The binder covers a patch of strands and loops on a copper homeostasis protein from Halomonadaceae, including a loop where three consecutive aspartates lead into an isoleucine.

Target sequence: MRLKVLASAGALAALTALAGCASSPQTPYGKVAGDYAGVLPCADCSGISTQLQMRNDDDIAGTYELRSVREGKSDQVLVTRGNFLVLENAGPQQLPLVYQLKGADGNTIYNLRPLDDGNLVVLDNEMRTSQSGADMTLKRR

Starting minibinder, 67 residues: GSSPNEAKQRARILRILKRRYAEEGMSAEDVEAKLRRRLGKAAPELYREVLREFREFVEEEERRAAQ

Predicted starting complex, target first:
């Protein structure tokens, strides 16, 4: 009978003192932090299943992870990671805040307008709030 | 020139960098490396402008400390 009791005292107890790690939730970068999901319109598929994580890792620029699936066209999950910027008084409508997701080449992936309910709306290429019936909302989870 | 939004962003970011260097004791090298990771690809022009201003601040701080 093997009786090998390895002392696991070192596994005890790393204090998980999480309190001191909190970012400033009062900043635009802190307020947007969270997980979002929605299905965006797709011209050549049935919809783009979209999951977005927004993180407040730094007040200079936030980080995001975007997962997309083109439903009815591919089972591949496309993963994009990068930084987001906060723009104030953005676009021709002078929106108070826009969150701009930037790709690795500096290209803009999405411009996102925060709503009062905590959701994000995907704006068009000219940063206009859509007046169409199309659902461009990523809902906060 | 830069737009009002770009100038406001630049000023905000520069204030953060100055605090990290002058108040929190990060080396200029470490401050610059983090700036490059956050903005170098995402916003290259903003990155270059903030970096230039930060380096001018560091040089001025070092001149004062040498007096």
């Amino acid at each position: 009978m093997r009786l090998k009791v390895l002392a696991s005292a070192g596994a005890l107890a790393a204090l998980t003192a999480l309190a001191g790690c909190a970012s400033s939730p009062q900043t635009p970068y802190g307020k947007v932090a969270g997980d979002y999901a929605g299905v965006l319109p797709c011209a050549d598929c049935s919809g783009i299943s979209t999951q977005l994580q927004m993180r407040n890792d730094d007040d200079i620029a936030g980080t995001y992870e975007l997962r997309s699936v083109r439903e009815g066209k591919s089972d591949q999950v496309l993963v994009t990671r990068g930084n987001f910027l906060v723009l104030e008084n953005a676009g021709p409508q002078q929106l108070p805040l826009v969150y701009q997701l930037k790709g690795a080449d500096g290209n803009t992936i999405y411009n996102l307008r925060p709503l009062d309910d905590g959701n994000l709306v995907v704006l068009d290429n000219e940063m206009r709030t859509s007046q169409s019936g199309a659902d461009m909302t990523l809902k906060r989870r | 020139g830069s737009s009002p939004n770009e100038a406001k962003q630049r000023a905000r970011i520069l204030r953060i960098l100055k605090r990290r260097y002058a108040e929190e004791g990060m080396s200029a090298e470490d401050v610059e490396a983090k700036l490059r990771r956050r903005l170098g690809k995402a916003a290259p022009e903003l990155y270059r402008e903030v970096l230039r201003e930060f380096r001018e601040f560091v040089e001025e701080e070092e001149r004062r400390a040498a007096q």

All structures and effects are computed rather than measured, with outcomes drawn from comparisons of predicted interfaces. Each candidate is built on the template, the best design so far, and judged against it. Residues belong to the binder unless marked as the target's.

N5K, in helix 1, appears to boost predicted binding. N5 hydrogen-bonds to the backbone of target E88 and N89, whereas lysine finds no lasting partner. I16 gains contact with target I60 as R38 loses it, and Q9 drops its bond to the target V86 backbone. These contacts do not explain the gain. K5 enters the template.

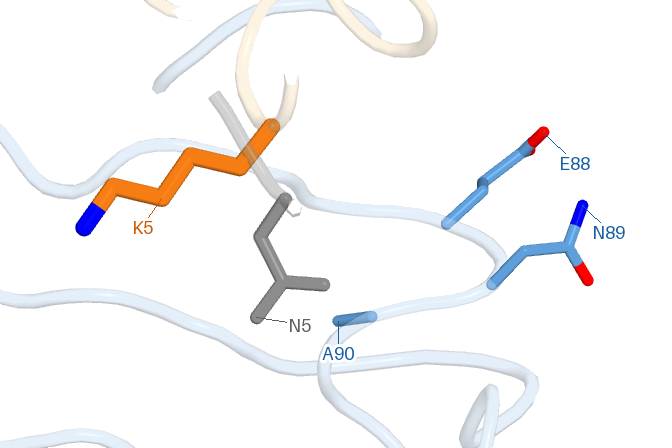
N5K beside target E88, N89 and A90, with the old side chain gray, the new one orange and target residues blue. Throughout, dashed lines are the polar contacts of just the one model drawn; the text follows the consensus of the predictions, so the two can differ.

With A42D in helix 2, the binder is predicted to bind worse. Aspartate keeps alanine's contact with target K102, and both it and R37 gain hydrogen bonds to target N83. The cost of stripping water from a carboxylate may outweigh those bonds. A42 stays.

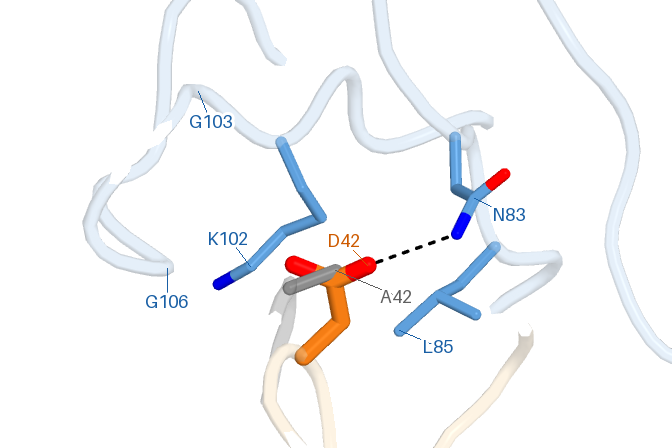
A42D near target N83, L85 and K102.

Put simply, I16A should make the binder stick less tightly, by prediction. From helix 1, isoleucine rests against target D59 and I60, but alanine reaches only the aspartate. L17 and K34 now touch target I60, while R12 loses its bond to the target D59 backbone. A methyl group probably fills this space too poorly, and I16 is retained.

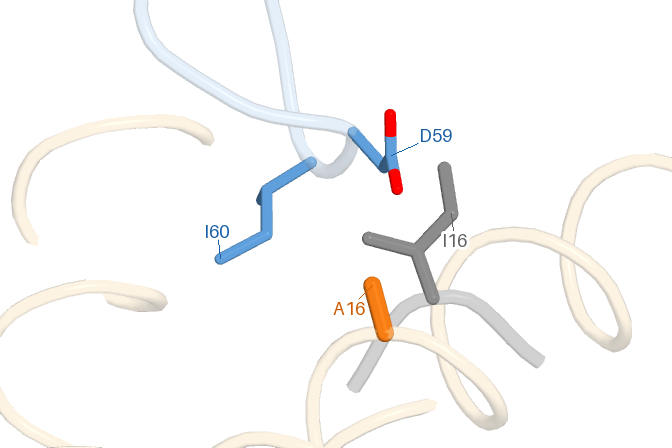
I16A beside target D59 and I60.

What R20H and R38V together do to modelled binding is reduce it sharply. In the template, R20 in helix 1 forms a salt bridge with target D58, while R38 in helix 2 pairs with target D57 and touches target A61. The candidate cannot be placed reliably. Removing two positive charges opposite an acidic loop is a plausible cause, and neither swap is kept.

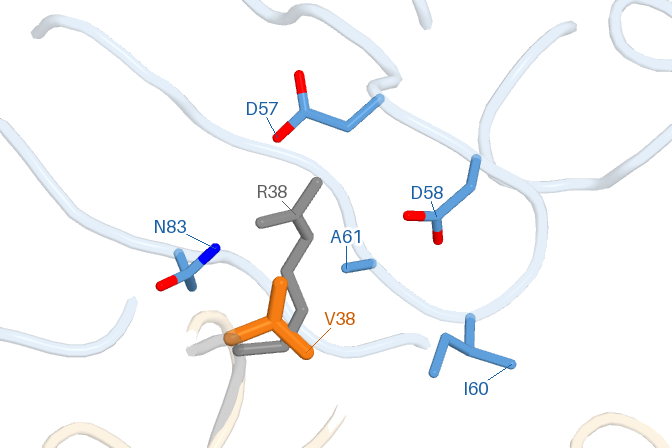
R38V near target D57, D58, I60 and A61.

The next change is R20N alone, and the predicted hold is much looser. Asparagine is short and neutral, so it cannot reproduce the salt bridge to target D58, and no dependable binding geometry emerges. Losing this one arginine seems enough to unsettle the interface. R20 stays.

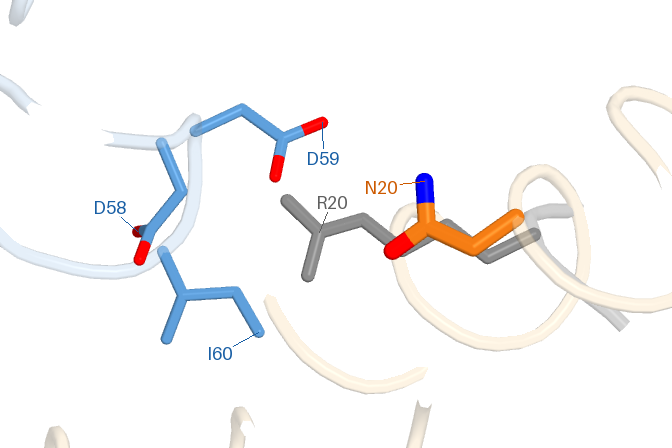
R20N near target D58, D59 and I60.

Candidate R12M gives a large loss in predicted affinity. R12, in helix 1, hydrogen-bonds to the backbone of target D59 and V86 and lies against target V86 and E88. With methionine, the binder's placement becomes uncertain. Arginine probably ties the acidic loop to the neighbouring strand through donor groups that methionine lacks, and it remains in the template.

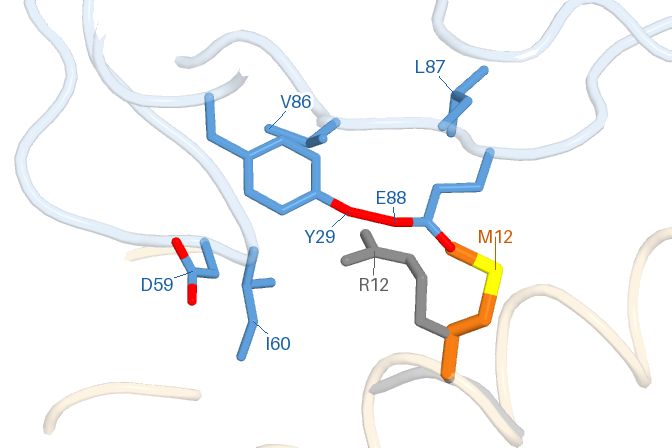
R12M, laid onto the earlier design's pose, near target Y29, D59, V86 and E88.

A43E, in the loop after helix 2, appears to compromise predicted binding severely. Alanine only grazes target L85, and the glutamate candidate has no trustworthy docked position. A larger, charged group may be hard to accommodate beside that leucine. The swap is dropped.

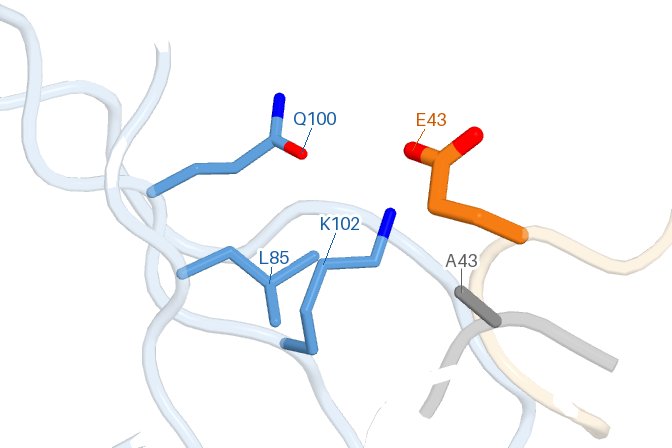
A43E near target L85, Q100 and K102.

With K8Y in helix 1, the binder is expected to bind better. Lysine merely brushes target N89 and Q94, whereas tyrosine settles against target E88 and N89. A broad, rigid ring likely covers this strand end better than a flexible chain does. Y8 is carried forward.

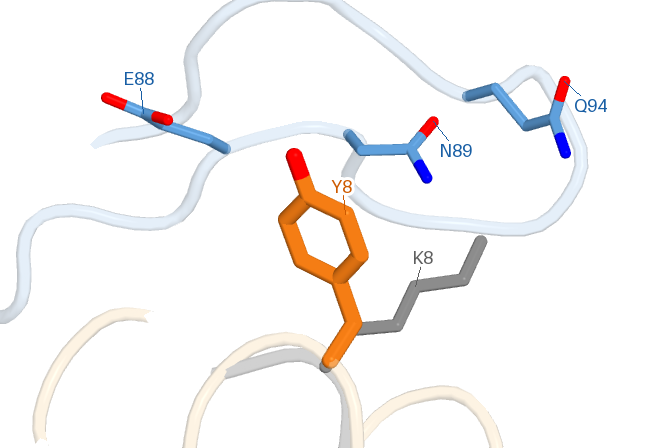
K8Y beside target E88, N89 and Q94.

A42V makes the modelled binder stick far less tightly. Both side chains touch target K102, so the contacts offer no explanation. Valine branches close to the backbone, which may suit this helical position poorly. The template keeps alanine.

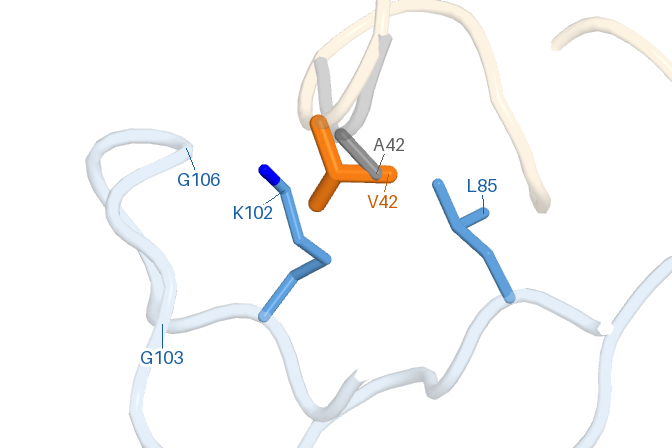
A42V near target L85, K102 and G103, with the old binder laid onto the new pose.

Relative to the template, R38Y improves predicted binding. The salt bridge to target D57 becomes a hydrogen bond, contact with target A61 persists, and the ring also leans on target D58. K5 picks up target G91, while L39 leaves target I60. Ring packing with a polar tip apparently more than repays the lost charge. Y38 joins the template.

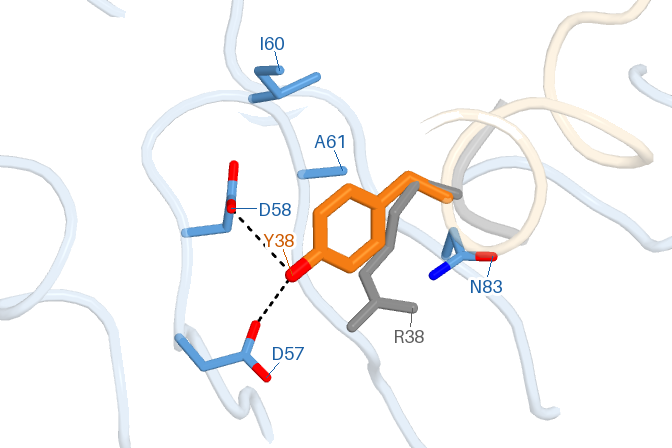
R38Y beside target D57, D58, I60 and A61.

The change is A42V again, now alongside Y38, and the computed hold is much looser. Valine, like alanine, touches only target K102, although R12 adds contact with target V86. The same penalty on two templates suggests a local problem with valine, which is again discarded.

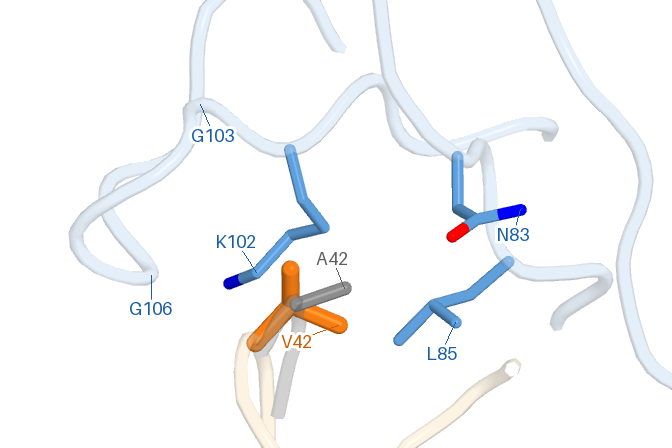
A42V near target N83, L85 and K102.

Combining I16Y with A42V yields a large predicted affinity loss. Where isoleucine touches only target I60, tyrosine spreads over target D58, D59 and I60 and hydrogen-bonds to the first. Position 42 still meets target K102. Y38 gains target I60 and L39 gains target L85, but R12 loses its bond to the target D59 backbone. Valine alone already causes a large drop, so tyrosine's share is unclear. Neither is adopted.

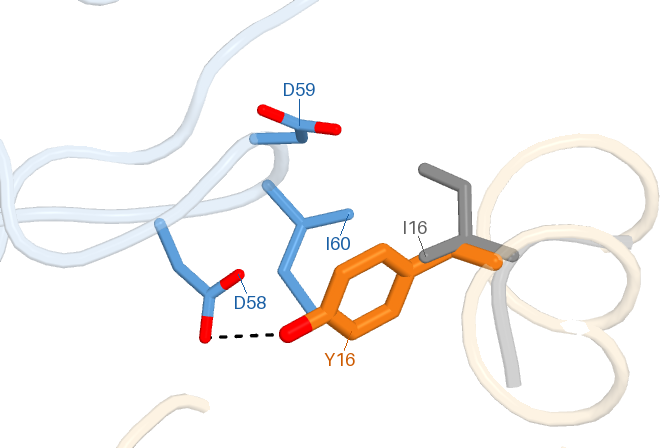
I16Y beside target D58, D59 and I60.

On its own, I16Y appears to compromise modelled binding. Tyrosine makes the same broader contacts with the acidic loop, and Y38 again reaches target I60. However, R12 loses both its bond to the target D59 backbone and its salt bridge with target E88, and K5 leaves target G91. Since alanine also disturbs R12, an intermediate size at position 16 may best support that arginine. I16 stays.

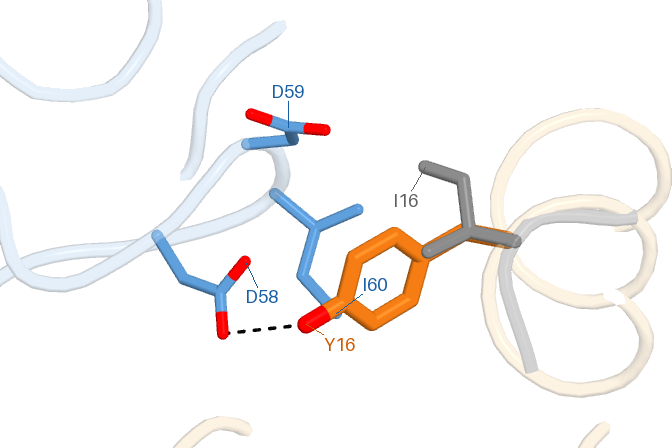
I16Y near target D58, D59 and I60, with the old binder laid onto the new pose.

With Q9N and R20L in helix 1, the binder is predicted to bind far worse. Asparagine preserves glutamine's contact with target L87 and its bond to the target E88 backbone. Leucine gives up the salt bridge to target D58 without finding another partner, and R19 loses its bridge to target D59. Given the R20N result, R20L is the likelier cause. The template is unchanged.

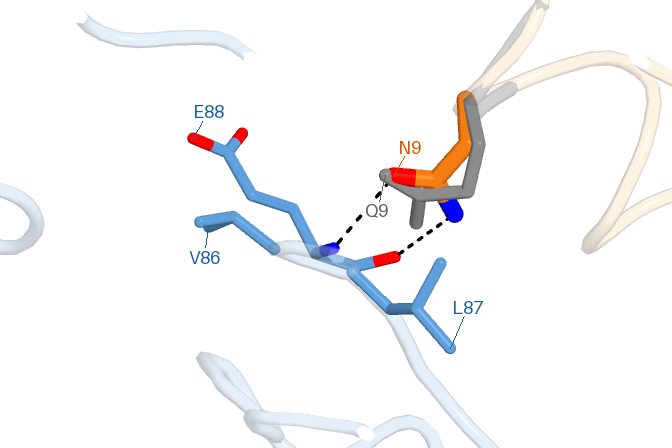
Q9N near target V86, L87 and E88, with the old binder laid onto the new pose.

Together, Q9R and Y38K are expected to make the binder stick much less tightly. Lysine trades the ring's interactions for salt bridges to target D57 and D58, contact with target I60 and A61, and a bond to the latter's backbone. L39 also regains target I60. Yet R9 only skims target L85 to L87 and lacks glutamine's backbone bond, while K5 and Y8 lose their contacts. Loosening of helix 1 may outweigh the new charge pairs, though the swaps cannot be separated. Both are dropped.

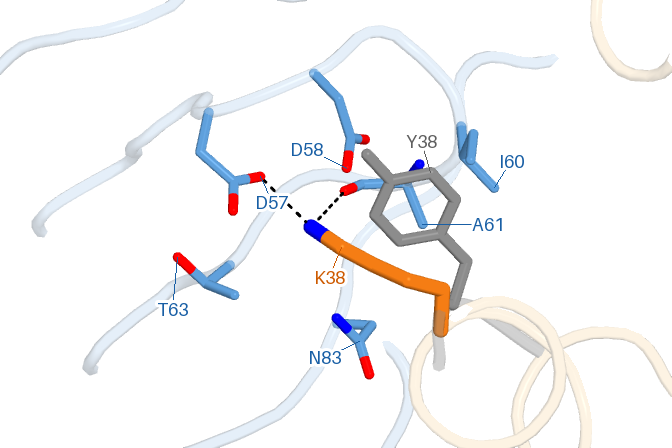
Y38K beside target D57, D58, I60 and A61.

What L14V does to predicted binding is essentially nothing. Neither side chain at this helix 1 position makes sustained contact with the target, which fits the neutral result. L14 remains.

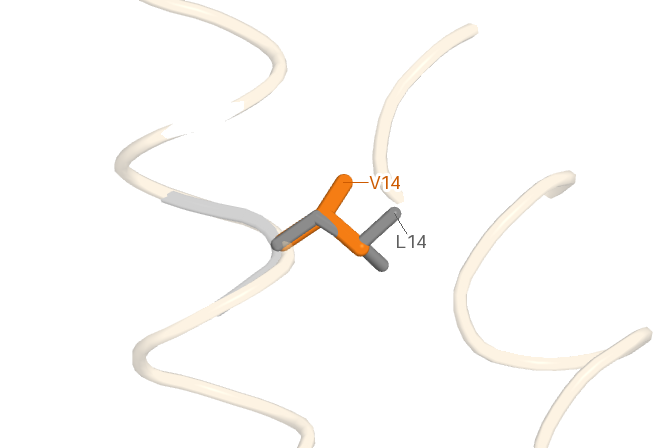
L14V, with the old binder laid onto the new pose and no target residue close enough to draw.

The changes are Q9N and A42Y, and the predicted hold is tighter. N9 retains glutamine's contacts with target L87 and E88. Where alanine meets only target K102, tyrosine also covers target G82, N83, G103 and A104. R37 gains a backbone hydrogen bond with target N83, Y38 adds packing against target D57 and I60, and R12 loses its salt bridge to target E88. The wider aromatic footprint plausibly helps, but neither swap is isolated. Both enter the template.

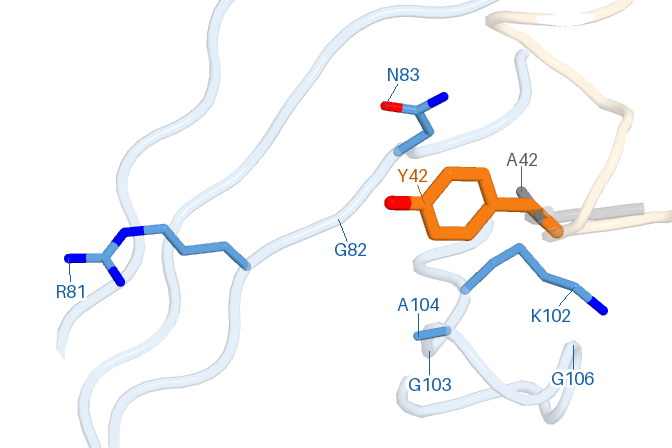
A42Y among target G82, N83, K102, G103 and A104.

Candidate Y42V shows a large loss in computed affinity. The ring's footprint shrinks to target K102 alone, R37 and Y38 lose their backbone hydrogen bonds with target N83, and L39 leaves target L85. Tyrosine seems to help seat helix 2, and it stays. Because valine also fares far worse than alanine, this does not settle how the preceding gain divides between its two swaps.

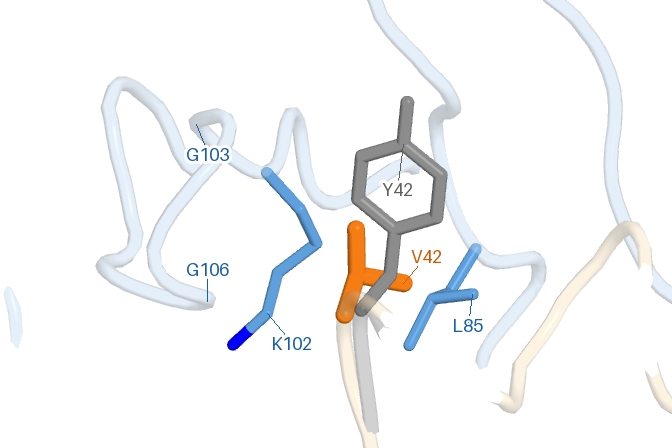
Y42V near target L85, K102 and G103, with the old binder laid onto the new pose.

The best design carries N5K, K8Y, Q9N, R38Y and A42Y. It is predicted to bind far better than the start, with a confidently modelled interface.

Final sequence: GSSPKEAYNRARILRILKRRYAEEGMSAEDVEAKLRRYLGKYAPELYREVLREFREFVEEEERRAAQ

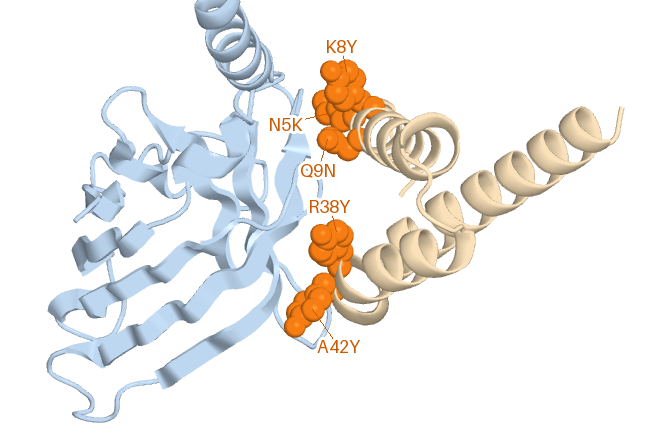
The final complex, with the target pale blue, the binder pale orange and side chains that differ from the start as orange spheres.

The predictions favor a binder that grips the acidic loop with both helices and extends over the adjoining strands. In helix 1, they favor arginine at 12 to bond with the backbone of target D59 and V86, arginine at 20 to pair with target D58, and a medium-sized hydrophobic residue at 16, which joins I13 against target I60. An aromatic ring at 8 covers target E88 and N89, and an amide at 9 reaches the target E88 backbone. Lysine is preferred to asparagine at 5, for unclear reasons.

In helix 2, the favored arrangement has K34 and R37 pairing with target D58 and D57 respectively, tyrosine at 38 both packing and hydrogen-bonding on that loop, and L39 against target L85. Tyrosine at 42, tested only together with N9, spans target G82, N83 and K102 to A104.

The predictions disfavor giving up R12 or R20, alanine or tyrosine at 16, valine or aspartate at 42, glutamate at 43, and the Q9R and Y38K pair. Extra hydrogen bonds or salt bridges at one position do not guarantee better modelled binding, especially when contacts elsewhere slip.